# Fitting a Minibinder to Cytidine Deaminase

How can a small helical protein grip a surface that mixes aromatic rings, charged side chains and bare backbone? Each asks for a different partner, and any polar group that gets buried needs a replacement for the water it loses. That is the problem at this site on cytidine deaminase, which is built largely from loops.

Target sequence: MNYLDLLEEAKKASAMAYAPYSQFPVGAALLTASGEVFTGCNVENASYGLTICAERVAVTKAVSAGFREFKAIAVFAPTGEPVSPCGACRQVLAEFSPDGEVIMGNGKGDYVVAKVAELLPGAFSLKTDKNSR

Starting binder, a 73-residue minibinder: GKKEEIRRFMEEISEPGARDFYLVNPYLGKEFEEALKNEDVERALKVAKEIRKKYGPSLMTQLYINKLEELLQ

The two are predicted to dock like this:
Amino acid sequence: MNYLDLLEEAKKASAMAYAPYSQFPVGAALLTASGEVFTGCNVENASYGLTICAERVAVTKAVSAGFREFKAIAVFAPTGEPVSPCGACRQVLAEFSPDGEVIMGNGKGDYVVAKVAELLPGAFSLKTDKNSR
Amino acid sequence: GKKEEIRRFMEEISEPGARDFYLVNPYLGKEFEEALKNEDVERALKVAKEIRKKYGPSLMTQLYINKLEELLQ
């Protein structure tokens, strides 16, 4: 599965977004190290802090299914600029796969790729030898 | 009224909003937190737009920007 295939899955997922407050439909498609794909879309809430970004929907679905190592995640919104994960989602991704790739797409077929660690170089960590895995 | 609506919104997003921005930029996150404490809608909006410009659009930045613009009318 290449970057464009994963972005297409994220685009399909964005169609299900619940985004009445932002009007900003985001979709995500997470590829696990073993090849499974989990998708998500943003689920907004009137209490904005309870909003769940598409990336976190995809991550929580994968973890709940027993997968904790991620190879890549694609994030899509129908925007002019490639969409990027918010700070919370960057931290959540870094918890599991700091070396994973984030593919940030837009509605024009453009995309940018960065590693999770590059998007959050100062990620919060408890600095233990046990945080691998 | 409008003033109470602003206060309630700023309190509602104070912790989660400041944390989100702090994770990408500690200085801007702290500025956002201070703007929220002071109910300074214009300053909070400027910080959120700076985050969007520097780190790209995201759901949370767009969500906060939309509401802050609405509160300014």
């Amino acid at each position: 599965m290449n970057y464009l295939d994963l972005l297409e899955e994220a685009k399909k997922a964005s169609a299900m977004a619940y985004a009445p407050y932002s009007q900003f439909p985001v979709g995500a498609a997470l590829l696990t190290a073993s090849g499974e794909v989990f998708t998500g879309c943003n689920v907004e809430n009137a209490s904005y802090g309870l909003t769940i970004c598409a990336e976190r929907v995809a991550v929580t679905k994968a973890v709940s299914a027993g997968f904790r190592e991620f190879k890549a995640i694609a994030v899509f919104a129908p925007t002019g600029e490639p969409v990027s994960p918010c700070g919370a989602c960057r931290q959540v991704l870094a918890e599991f796969s700091p070396d994973g790739e984030v593919i940030m797409g837009n509605g024009k077929g453009d995309y940018v790729v960065a590693k999770v660690a590059e998007l959050l170089p100062g990620a919060f960590s408890l600095k233990t030898d046990k945080n691998s895995r | 009224g409008k003033k109470e609506e602003i206060r309630r919104f700023m309190e509602e997003i104070s912790e989660p909003g400041a944390r989100d921005f702090y994770l990408v930029n500690p200085y801007l996150g702290k500025e956002f937190e201070e703007a929220l404490k002071n109910e300074d809608v214009e300053r909070a909006l400027k910080v959120a737009k700076e985050i969007r410009k520097k780190y790209g659009p995201s759901l949370m930045t767009q969500l906060y920007i939309n509401k802050l613009e609405e509160l300014l009318q």

All structures and outcomes here are computed rather than measured, with each effect on binding judged from a predicted interface.

The binder initially touches the target through helix 1, helix 4, and the end of helix 3 with its following loop. Each variant is made from the best design so far, called the reference, and compared with it.

## Leu59 to Phe

Q: A colleague thinks that swapping Leu59 to Phe in helix 4 weakens binding. Does the prediction agree?

A: Yes, predicted binding is weaker. Leucine rests against the target's Asn42, Glu44, Thr51 and Cys53. Phenylalanine reaches Phe24 and Val26 but leaves Glu44. The binder also loses Met60's contact with target Cys53, Leu63's with Thr51, and Tyr55's backbone hydrogen bond to Arg90. A bulky nonpolar ring may sit awkwardly in this partly polar pocket.

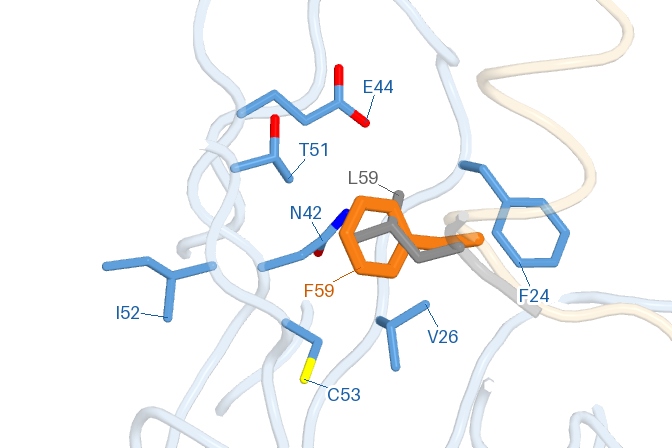
Leu59 to Phe near target Phe24, Asn42, Glu44 and Cys53, with the old side chain gray, the new one orange and target residues blue. Each close-up shows one of several predicted models, with close polar atoms joined by dashes; the text counts only contacts that most of the models share.

## Asp20 to Glu and Leu63 to Phe

Q: Is a variant with Asp20 to Glu and Leu63 to Phe a poorer binder than the reference?

A: Yes, it is predicted to be poorer. In the reference, Asp20 in helix 1 touches target Cys86 and hydrogen-bonds to the backbone of Gly87 and Ala88. Leu63 in helix 4 nestles among the target's Tyr21, Ser22, Tyr48 and Thr51. The variant cannot be placed reliably, so its contacts are unknown. Either larger side chain could be responsible.

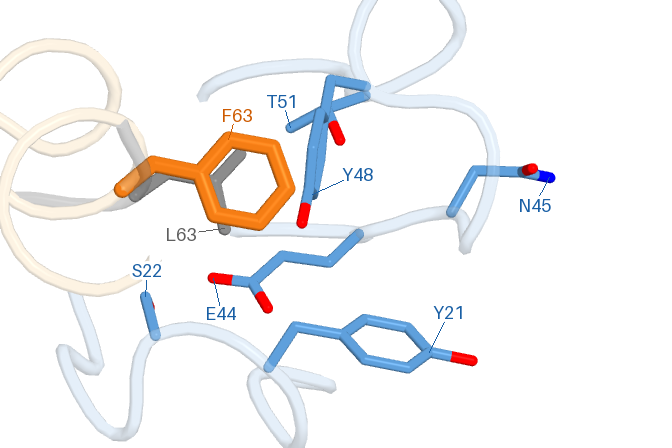
Leu63 to Phe beside target Tyr21, Ser22, Tyr48 and Thr51.

## Leu23 to Met and Gly56 to Ala

Q: What do Leu23 to Met and Gly56 to Ala together mean for binding?

A: Predicted binding is reduced. Leu23 in helix 1 lies against target Gly87 and Gln91, while Gly56 in the loop grazes target Glu81 and Ser84. The variant's position on the target is too uncertain to explain the loss. Alanine might restrict a turn that needs glycine, but the swaps cannot be separated.

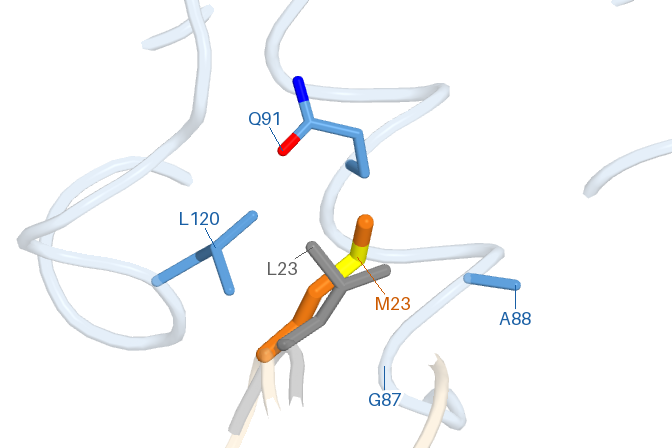
Leu23 to Met near target Gly87, Ala88 and Gln91.

## Leu59 to His

Q: Is my colleague right to expect weaker binding when Leu59 is swapped to His?

A: No, predicted binding is stronger, and this variant becomes the reference. Histidine keeps leucine's packing against target Asn42, Glu44 and Cys53, gives up Thr51, and adds hydrogen bonds to Asn42 and Glu44. Its ring nitrogens probably satisfy polar groups that leucine and phenylalanine cannot. Binder Tyr55 again loses its bond to target Arg90, so that loss alone is unlikely to explain the phenylalanine result.

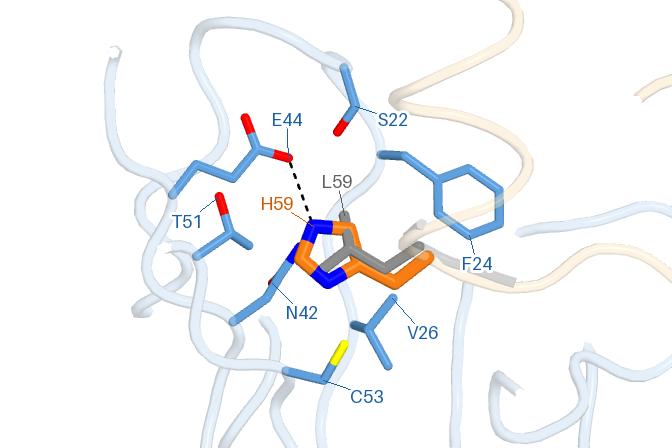
Leu59 to His among target Asn42, Glu44, Thr51 and Cys53.

## Glu12 to Gln and Leu63 to Tyr

Q: Does combining Glu12 to Gln with Leu63 to Tyr make a poorer binder?

A: Yes, the prediction is poorer. Glu12 in helix 1 hydrogen-bonds to target Ser47, whereas glutamine only brushes that stretch. Tyr63 keeps the target's Tyr21, Ser22 and Tyr48 but loses Thr51. The binder's Phe9 and Lys67 leave target Tyr48, although Met60 now reaches it. The missing bond, the rearranged packing or both could be the cause.

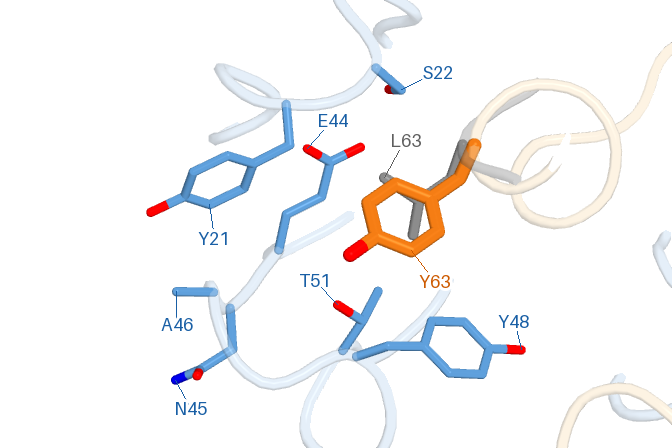
Leu63 to Tyr near target Tyr21, Ser22, Tyr48 and Thr51.

## Gln62 to Met

Q: How would you sum up the effect of Gln62 to Met?

A: Predicted binding is essentially unaltered, and the reference keeps glutamine. Both side chains extend from helix 4 to lie against target Phe24. They are similar in length, which may matter more here than a polar or nonpolar tip.

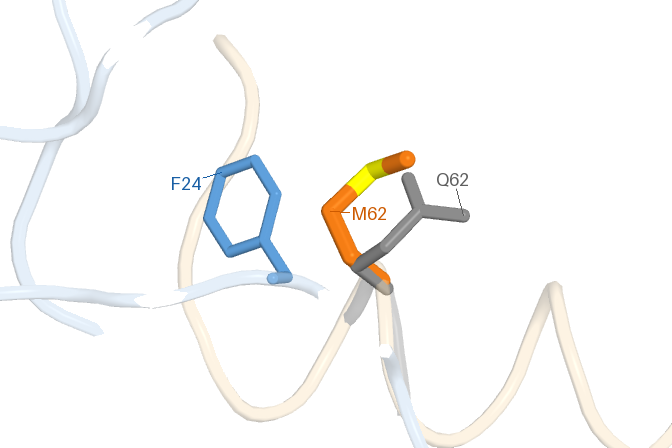
Gln62 to Met beside target Phe24.

## Leu63 to Asp

Q: My colleague suspects that Leu63 to Asp binds more poorly than the reference. Is that so?

A: Yes, far more poorly in the prediction. Aspartate still touches target Ser22 and Tyr48, but loses Tyr21 and Thr51 and brings a negative charge close to Glu44. Repulsion and the cost of burying a carboxylate probably outweigh the restored bond from binder Tyr55 to target Arg90.

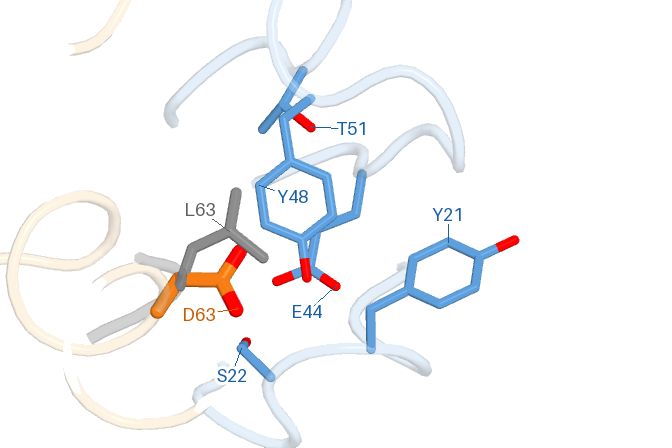
Leu63 to Asp near target Ser22, Glu44 and Tyr48.

## Leu63 to Met

Q: Is the Leu63 to Met variant a poorer binder?

A: No, it is predicted to be a better one, and it becomes the reference. Methionine retains target Ser22, Tyr48 and Thr51 and trades Tyr21 for Glu44. Its flexible, unbranched chain plausibly follows the pocket more closely than leucine, reaching Glu44 without bringing a charge.

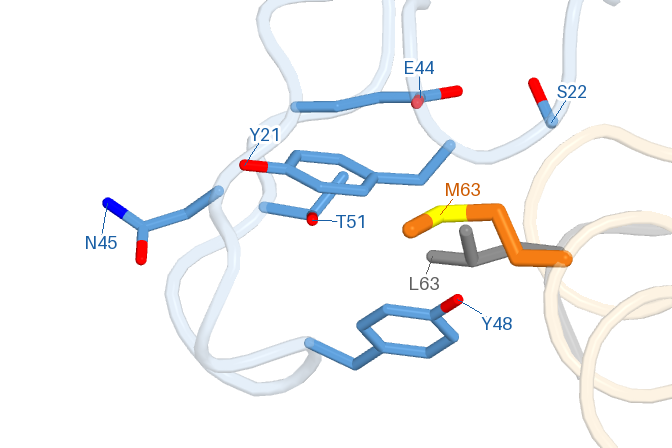
Leu63 to Met among target Ser22, Glu44, Tyr48 and Thr51.

## Met63 to Gly

Q: What is the consequence of swapping Met63 to Gly?

A: Predicted binding falls, so methionine stays. Glycine barely reaches target Ser22 and Tyr48 and loses Glu44 and Thr51 altogether. Binder Met60 gains contact with target Tyr48, while Lys67 loses it. Removing the side chain probably leaves a cavity, and glycine may also loosen the helix.

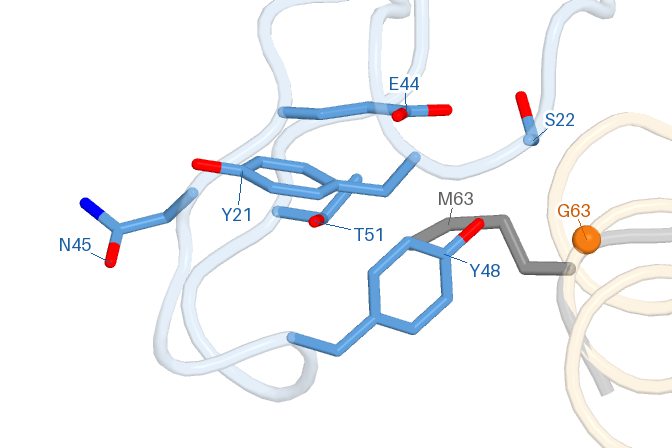
Met63 to Gly near target Ser22, Glu44, Tyr48 and Thr51.

## Tyr64 to Thr

Q: Would you agree with a colleague who expects Tyr64 to Thr to weaken binding?

A: Yes, predicted binding is much weaker. Tyr64 in helix 4 leans on target Tyr48, while threonine makes no lasting contact. Binder Met60 also slips off target Cys53. Threonine seems too short to replace the broad meeting of two aromatic side chains.

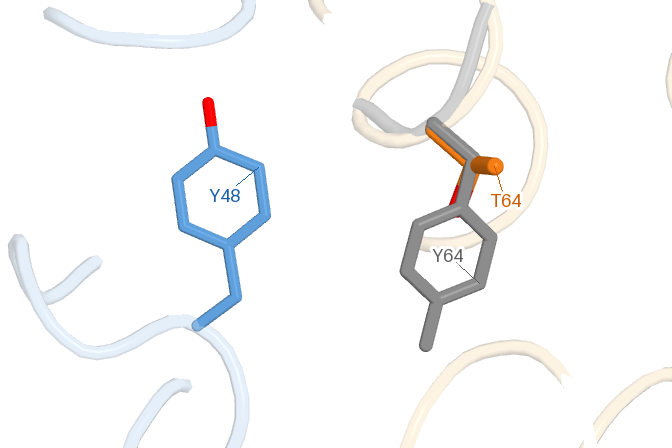
Tyr64 to Thr beside target Tyr48.

## Tyr22 to Arg and Lys53 to Arg

Q: Do the binder swaps Tyr22 to Arg and Lys53 to Arg give a poorer binder?

A: No, the two designs are predicted to be about equivalent, and the reference stands. These positions, in helices 1 and 3, have no steady contact with the target before or after, which fits the lack of effect.

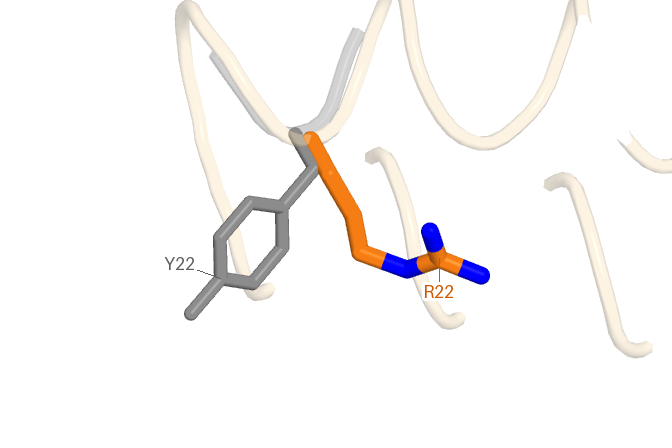
Binder Tyr22 to Arg, with no target residue close enough to draw.

## Val24 to Glu and Lys67 to Asn

Q: How does binding respond to the binder swaps Val24 to Glu and Lys67 to Asn?

A: Predicted binding drops sharply. Valine in helix 1 packs against target Arg90; glutamate forms a salt bridge with it and a hydrogen bond to the Gly87 backbone. Lysine in helix 4 lies along target Tyr48; asparagine keeps that contact and hydrogen-bonds to Tyr48 and the Tyr21 backbone.

Meanwhile, binder Asp20 loses its bond to target Ala88. Glu24 may compete with Asp20, and the new polar contacts may not repay the cost of shedding water. Neither swap can be blamed alone, but extra hydrogen bonds evidently do not guarantee a better prediction.

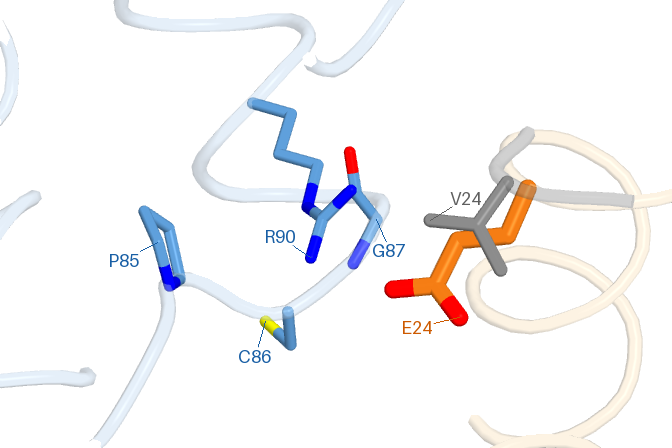
Val24 to Glu near target Gly87 and Arg90.

## Ser14 to Leu and Lys49 to Glu

Q: My colleague expects poorer binding from the binder swaps Ser14 to Leu and Lys49 to Glu. What is your view?

A: Predicted binding is stronger, making this the new reference. Neither position, in helix 1 or helix 3, touches the target steadily before or after, so contacts do not explain the gain. The pair might stabilize the binder's own fold, and both swaps carry forward.

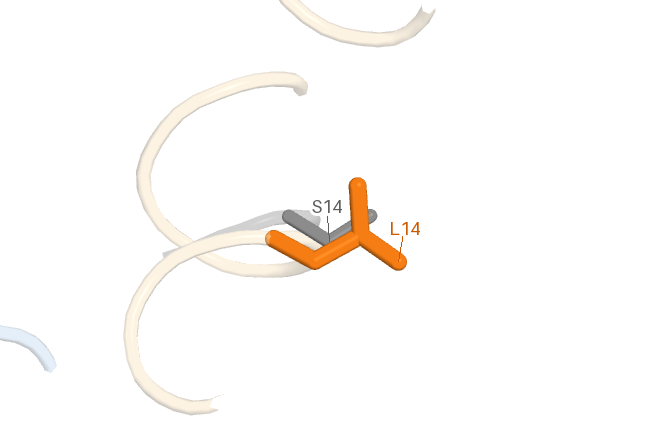
Ser14 to Leu, with no target residue near enough to show.

## Asn66 to Ala

Q: Is the Asn66 to Ala variant a poorer binder than the reference?

A: No, predicted binding is comparable, and asparagine is retained. Its hydrogen bond from helix 4 to the backbone of target Ser22 disappears, and alanine only skims Tyr21 and Ser22. Binder Met63 gains contact with target Tyr21. Either the bond contributes little or the new packing makes up for it.

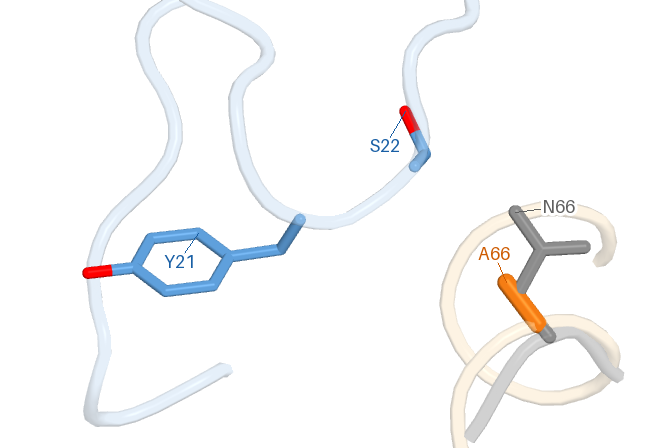
Asn66 to Ala beside target Tyr21 and Ser22.

## Phe9 to Met

Q: What does Phe9 to Met do to binding?

A: Predicted binding is greatly reduced. Phe9 in helix 1 presses on target Tyr48, but methionine finds no stable contact. Binder Glu12 also stops packing against target Ser47. Being hydrophobic appears insufficient here, and a flat, rigid ring may be needed.

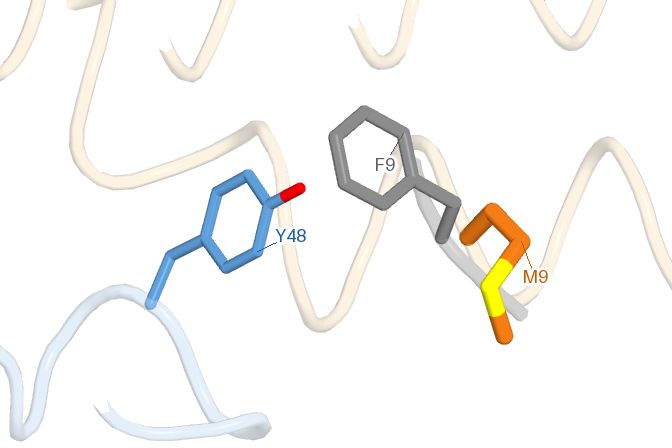
Phe9 to Met beside target Tyr48.

## Met63 to His and Lys67 to Ile

Q: Is a colleague right that Met63 to His with Lys67 to Ile binds more poorly?

A: Yes, predicted binding is far poorer. Histidine keeps target Ser22 and Tyr48 but loses Glu44 and Thr51, while isoleucine touches Tyr48 as lysine does. Binder Pro16 leaves target Gly49, and Tyr64 leaves Tyr48. This suggests a wider disturbance of the fit, which either swap could cause.

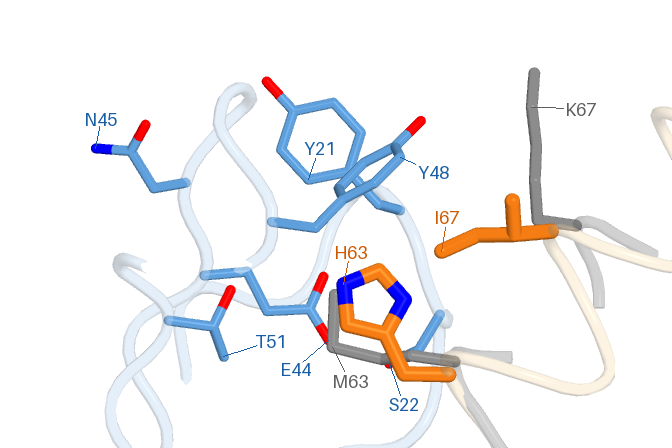
Met63 to His and Lys67 to Ile near target Ser22, Glu44, Tyr48 and Thr51.

## The resulting design

The best design carries Leu59 to His, Leu63 to Met, Ser14 to Leu and Lys49 to Glu. It is predicted to bind far better than the start, with a confidently modelled interface.

Final binder: GKKEEIRRFMEEILEPGARDFYLVNPYLGKEFEEALKNEDVERALKVAEEIRKKYGPSHMTQMYINKLEELLQ

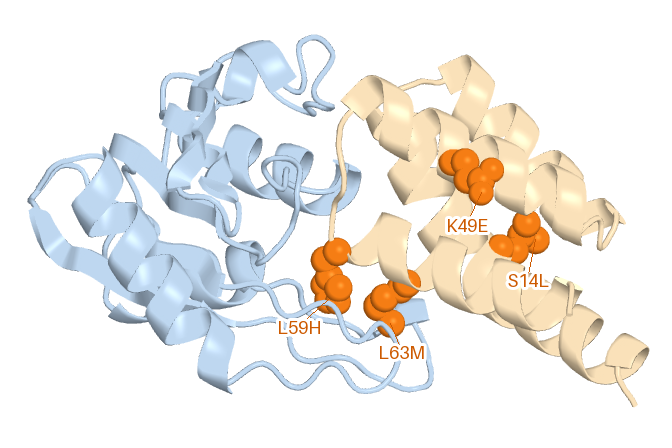
The whole final complex, with the target pale blue, the binder pale orange and side chains that differ from the start as orange spheres.

## What this target wants

The predictions favor enclosing the target's Tyr48 with the binder's aromatic Phe9 and Tyr64, joined by Ile13, Met63 and Lys67. At binder position 59 they favor histidine, which can hydrogen-bond to target Asn42 and Glu44. At 63 they favor a flexible, uncharged methionine reaching target Thr51 and Glu44.

The best design also keeps Asp20 on the backbone of target Gly87 and Ala88, Glu12 on Ser47, Val24 on Arg90, and Pro57's backbone bonds to Ser84, though no variant tests these alone. Binder positions 62 and 66 appear more tolerant.

The predictions argue against giving up the rings at binder positions 9 and 64, placing phenylalanine at 59, or putting an acid or glycine at 63. Rings at 63 also fare poorly, although always alongside another swap. Added polar contacts deserve caution when they displace existing ones.